Client: A valine on one of the target's helices lies against both the second and third helices of my 73-residue minibinder. The target is a STAS domain-containing protein from Adhaeribacter.

Target sequence: MQIFTRLQKNSYIVALNGKLDTENAVTVQDILLEALLLDTKEVMVDCEGLEDVSPSSLKSFVSTIRNLQQNRIGVVLIGVSQALNELFSVIGLNDFTRRLPSSVLISDDSLVDLYFCEL

Starting binder: SRRARVLAEVAEVEGRGGDSDEERRRRVRAILDILRRDALAARREVEETGSEEADPDFMFFLALMAQYLAQLQ

Consultant: That is Val90. The binder also meets the target's Pro55, Ala83, Glu86, Leu87 and Ile91. Every structure and binding change here is computed, not measured.

Client: True or false: Arg43Met with Leu69Asn would cost the binder some binding.

Consultant: True, the predicted loss is large. The binder's Arg43 hydrogen-bonds to the backbone of target Val90, which methionine cannot mimic, while Leu69 rests against target Ala83, Glu86 and Leu87. The variant has no reliable placement, so its contacts are unknown.

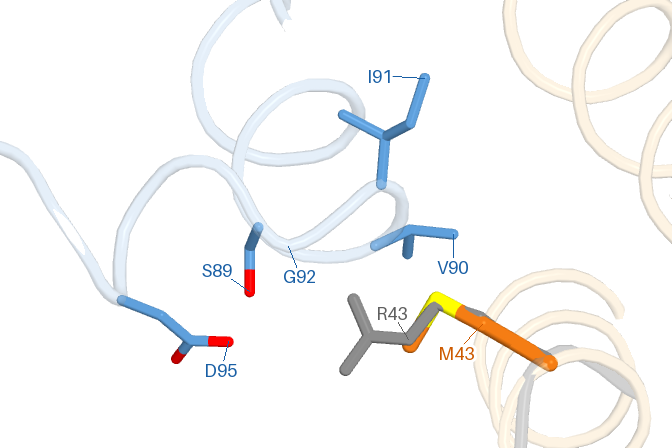
Arg43Met overlaid on the earlier pose, with the old side chain gray, the new orange, and target residues including Val90 and Ile91 blue. Only one of the repeated predictions is pictured each time, with dashes for its possible hydrogen bonds; the text goes by what most predictions agree on, which may be fewer bonds.

Client: Is Leu40Gly with Leu69Ile predicted to strengthen or weaken binding?

Consultant: To weaken it greatly, leaving no convincing bound arrangement. Glycine removes the side chain touching target Val90 and may loosen the binder's second helix, though the reshaped position 69 could also contribute.

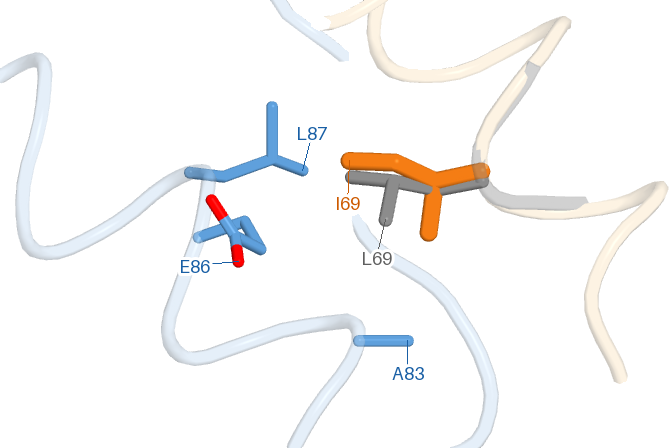
Leu69Ile beside target Ala83, Glu86 and Leu87.

Client: Does Leu40Phe with Ala66Gln make a weaker or stronger partner?

Consultant: Much weaker, by prediction. Phe40 still meets target Val90, and Gln66 gains hydrogen bonds to target Asp52 and the Val53 backbone, but the binder's Arg36 loses Val90. Those bonds may not repay the cost of taking glutamine out of water.

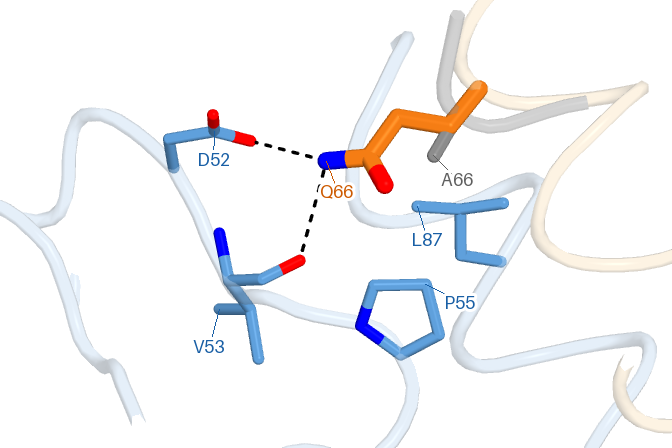
Ala66Gln among target Asp52, Val53, Pro55 and Leu87.

Client: Is Arg36Met with Leu69Met enhancing, neutral or detrimental for affinity?

Consultant: Strongly detrimental, as modelled. Arg36 lies against target Val90 and Leu69 against the same helix. Methionine is hydrophobic too, but this design cannot be placed confidently, so contacts offer no explanation.

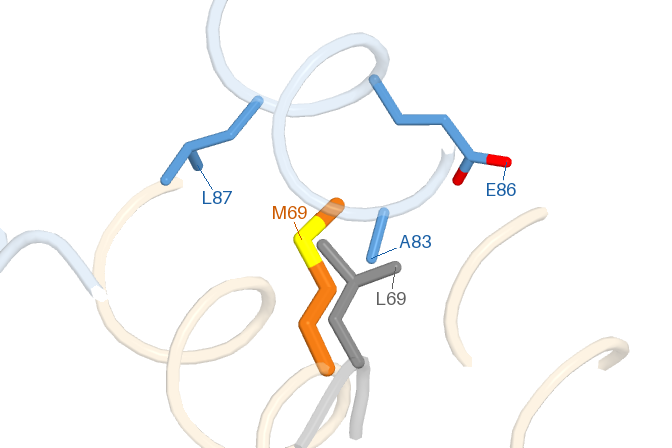
Leu69Met near target Ala83, Glu86 and Leu87.

Client: True or false: Arg43Trp with Leu69Asn would cost binding.

Consultant: True, predicted binding falls sharply, with no dependable pose. Tryptophan may be unable to reproduce arginine's bond to the target backbone, and asparagine has less reach than leucine.

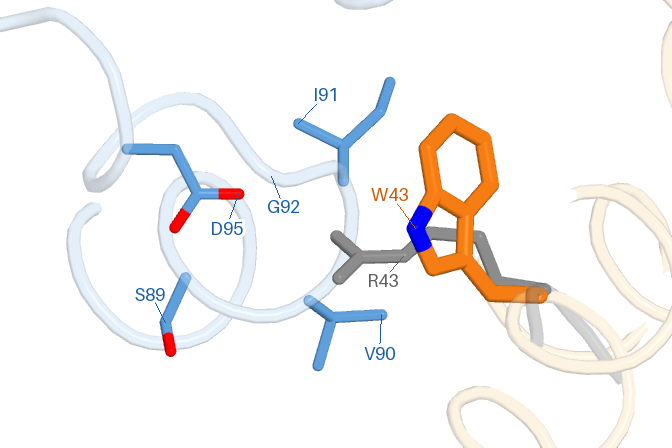
Arg43Trp overlaid on the earlier pose, near target Val90 and Ile91.

Client: Should Arg43Met with Ala63Asp strengthen or weaken binding?

Consultant: It is predicted to weaken it severely, and the placement is uncertain. Besides removing Arg43's hydrogen bond, it puts a charge where Ala63 grazes the target's nonpolar Pro55. Either could hurt.

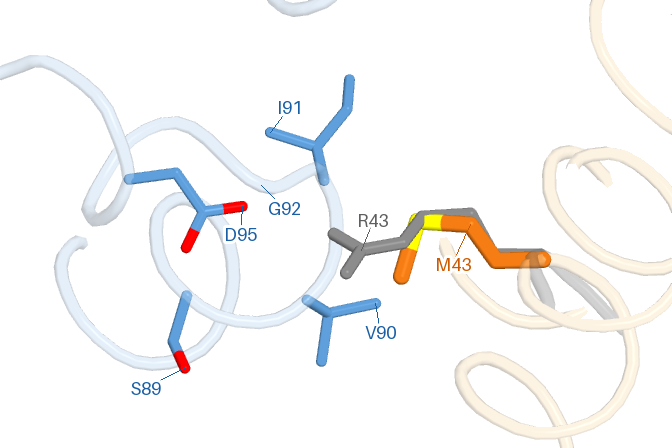
Arg43Met superimposed on the earlier pose, beside target Val90, Ile91 and Gly92.

Client: Is the Asp38Asn, Ala66Ile design a weaker or stronger partner?

Consultant: Stronger, the prediction suggests, and it becomes the working design. Ala66 only brushes target Leu87, whereas isoleucine nestles against both Pro55 and Leu87, plausibly filling a hydrophobic gap. Position 38 makes no lasting contact either way, though its effect cannot be separated.

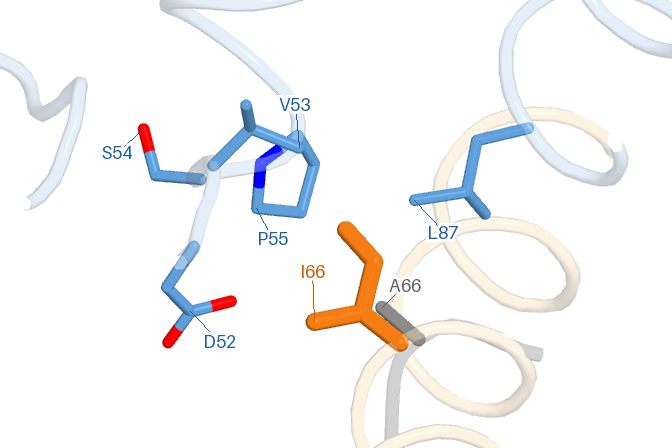
Ala66Ile with target Ser54, Pro55 and Leu87.

Client: How would you classify Phe58Leu with Phe60Thr?

Consultant: Enhancing for predicted affinity, so both are carried forward. The contacts don't explain it. Phe58 lies against target Val90 and Ile91, Leu58 merely skims Val90, and position 60 stays off the interface. The binder's Leu62 even loses target Pro55 and Leu58, and Arg43 loses a hydrogen bond to the Ile91 backbone.

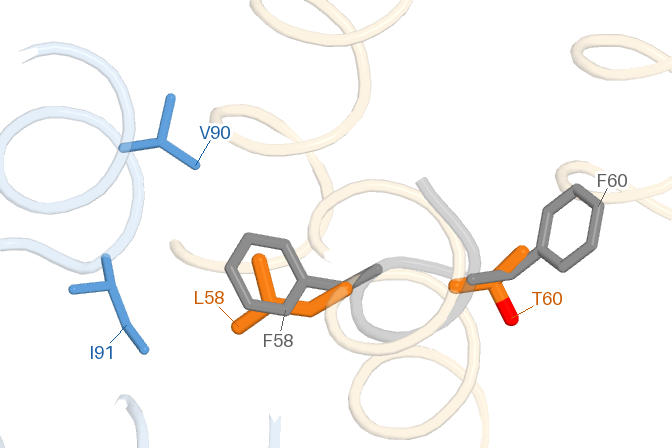
Phe58Leu and Phe60Thr with target Val90 and Ile91.

Client: True or false: Ala39Lys with Ile66Gln would cost binding.

Consultant: True, the computed loss is large, and no clear pose emerges. Glutamine puts a polar group where isoleucine covers target Pro55 and Leu87, while lysine adds bulk and charge near Val90. Both may suit these nonpolar surfaces poorly.

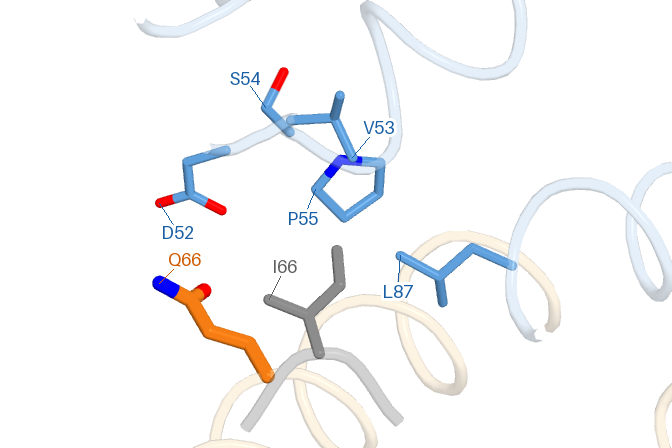
Ile66Gln overlaid on the earlier pose, near target Pro55 and Leu87.

Client: Is Leu40Ile with Pro56Ala predicted to strengthen or weaken binding?

Consultant: Predicted to strengthen it, and both join the working design. Ile40 keeps the contact with target Val90, and the binder's Leu62 regains target Leu58. Position 56 has no stable contact before or after, so alanine might act by adjusting the binder's third helix.

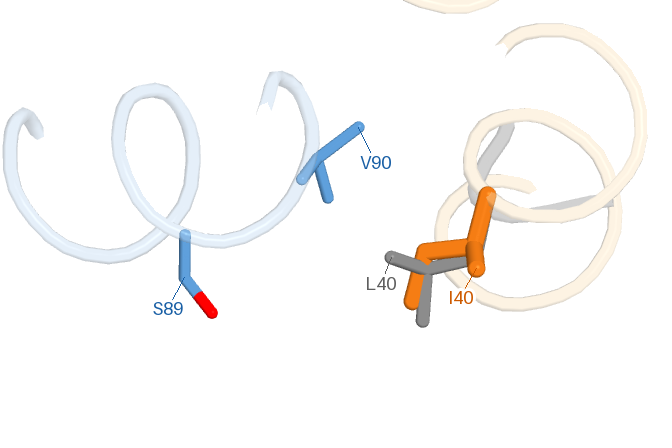
Leu40Ile beside target Ser89 and Val90.

Client: Does Asp55Tyr with Leu62Trp make a weaker or stronger partner?

Consultant: Far weaker in the prediction, without a trustworthy pose. Tyrosine cannot keep Asp55's salt bridge to target Lys59, and tryptophan may be too large for Leu62's place against target Leu58.

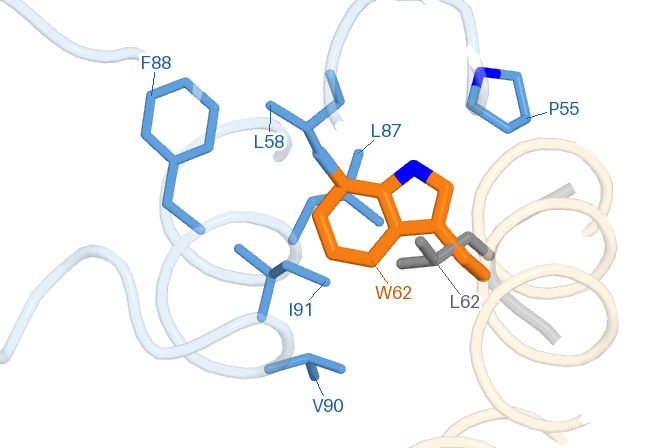
Leu62Trp among target Pro55, Leu58, Leu87 and Ile91.

Client: Classify Ala63Thr with Ile66Phe: enhancing, neutral or detrimental?

Consultant: Very detrimental to modelled affinity. Ile66 now spans target Ser54, Pro55 and Leu87, but phenylalanine keeps only Leu87, suggesting a poorer fit. Thr63, like alanine, hardly reaches Pro55, and the binder's Arg43 loses its contact with target Gly92.

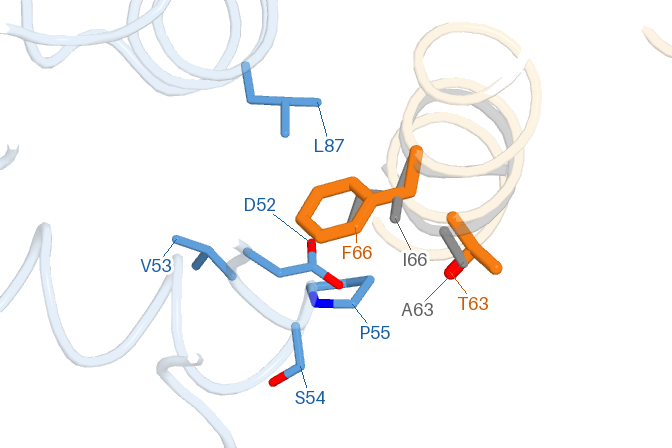
Ile66Phe and Ala63Thr near target Ser54, Pro55 and Leu87.

Client: True or false: Ala63Lys with Ile66Leu would cost binding.

Consultant: True, a large loss is predicted. Yet Leu66 keeps isoleucine's partners and adds target Val53, while Lys63 leans on Pro55. The binder's Arg43 again loses Gly92, but the contacts don't readily explain so steep a drop.

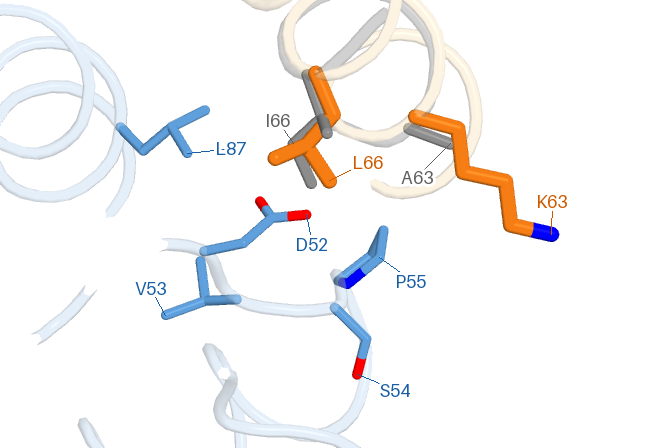
Ile66Leu and Ala63Lys near target Val53, Pro55 and Leu87.

Client: Should Arg43Pro with Glu47Trp strengthen or weaken binding?

Consultant: It is expected to weaken it greatly, with the pose unresolved. Proline removes the side chain meeting target Val90, Ile91 and Gly92, and probably distorts the binder's second helix. Glu47 scarcely meets target Arg66, and tryptophan's role is unclear.

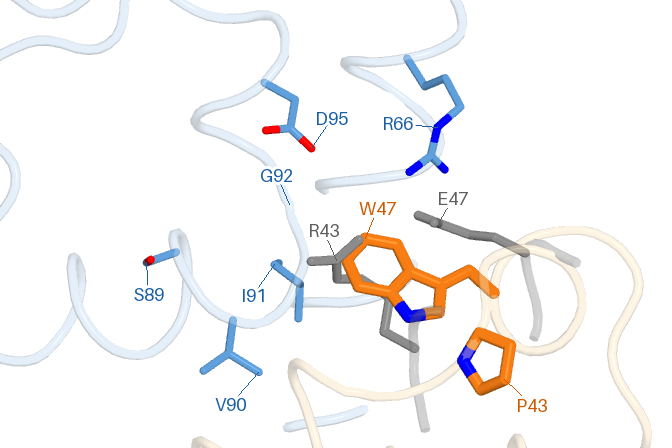
Arg43Pro and Glu47Trp overlaid on the earlier pose, with target Arg66, Val90 and Gly92.

Client: Is the Arg43Ala, Leu62Tyr design a weaker or stronger partner?

Consultant: Much weaker, as computed, and it cannot be positioned reliably. Alanine cannot supply arginine's hydrogen bond, and tyrosine may crowd the hydrophobic surface around target Leu58.

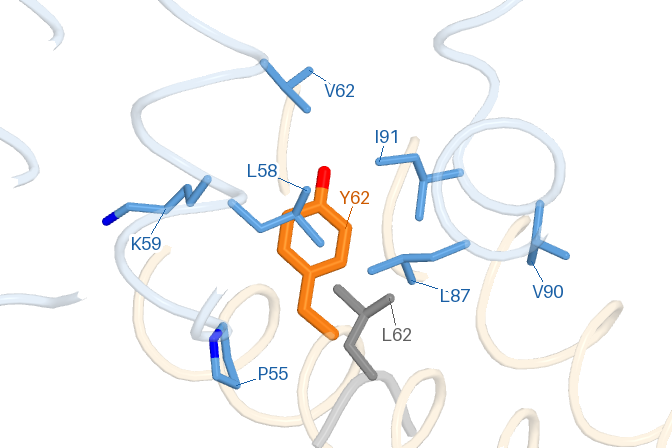
Leu62Tyr among target Pro55, Leu58, Lys59 and Ile91.

Client: How would you classify Ile40Gln with Leu69Val?

Consultant: Strongly detrimental, by prediction. Gln40 still touches target Val90, though with a more polar side chain. Val69 keeps target Ala83 but loses Glu86 and Leu87, probably because it is too short.

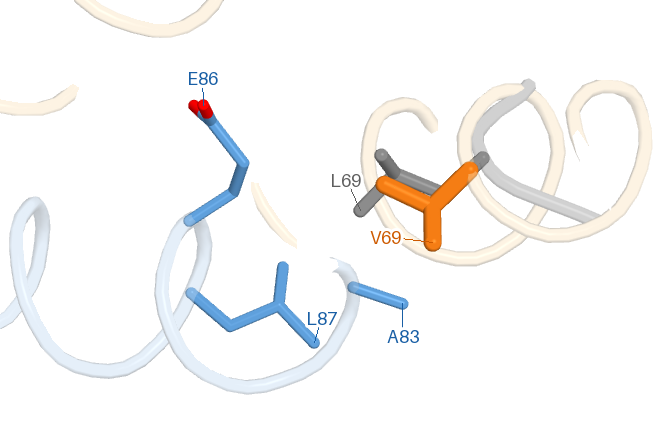
Leu69Val beside target Ala83, Glu86 and Leu87.

Client: True or false: Arg36Ser with Leu69Gln would cost binding.

Consultant: False, predicted binding stays about the same, and the working design is unchanged. Ser36 gives up most of the contact with target Val90. Gln69 still reaches target Ala83 and Leu87, and hydrogen-bonds to Glu86 and the Ala83 backbone, which may compensate. The binder's Leu62 also gains Val90, while Ile66 loses Ser54.

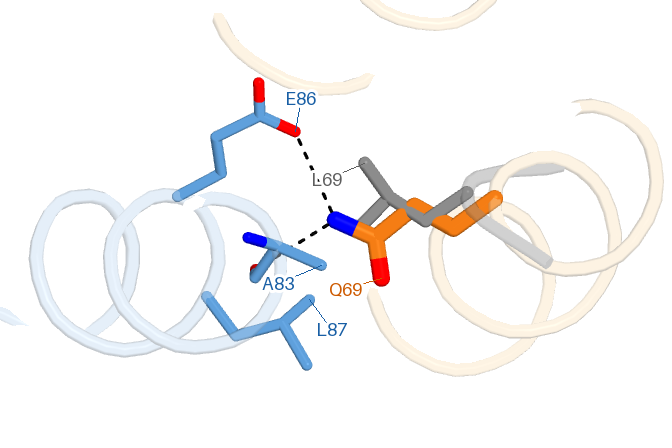
Leu69Gln with target Ala83, Glu86 and Leu87.

Client: Which design comes out best?

Consultant: The one carrying Asp38Asn, Leu40Ile, Pro56Ala, Phe58Leu, Phe60Thr and Ala66Ile. It is predicted to bind far better than the start, with a confidently modelled interface.

Its sequence: SRRARVLAEVAEVEGRGGDSDEERRRRVRAILDILRRNAIAARREVEETGSEEADADLMTFLALMIQYLAQLQ

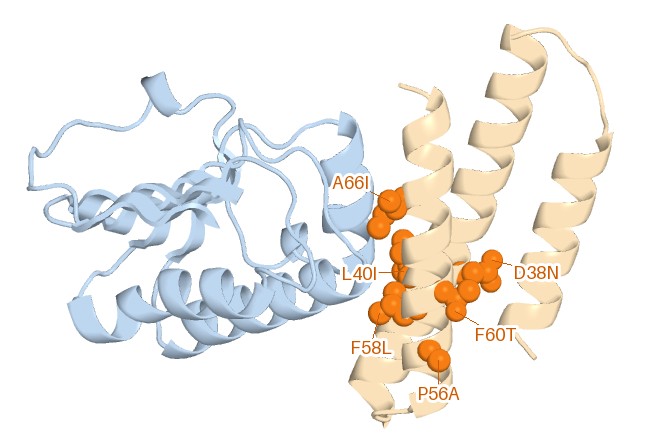
The final complex, with the target pale blue, the binder pale orange and side chains differing from the start as orange spheres.

Client: What does this target want from a binder?

Consultant: The changes all come in pairs, so individual preferences are inferred. The predictions favor medium-sized hydrophobic side chains: the binder's Ile66 across target Ser54, Pro55 and Leu87, Ile40 and Met65 against Val90, Leu62 against Leu58, and Met59 over Pro55, Ser56 and Lys59. Around these, they favor keeping the binder's Arg43 bonded to the Val90 backbone and Asp55 paired with Lys59.

Binder position 69 suits leucine, or glutamine alongside Ser36, both reaching from target Ala83 to Leu87. Designs with asparagine, valine, isoleucine or methionine there fare badly. The predictions also disfavor designs that replace Arg43, put aromatic rings at 62 or 66, or exchange Ile66 even for leucine, despite the added contact.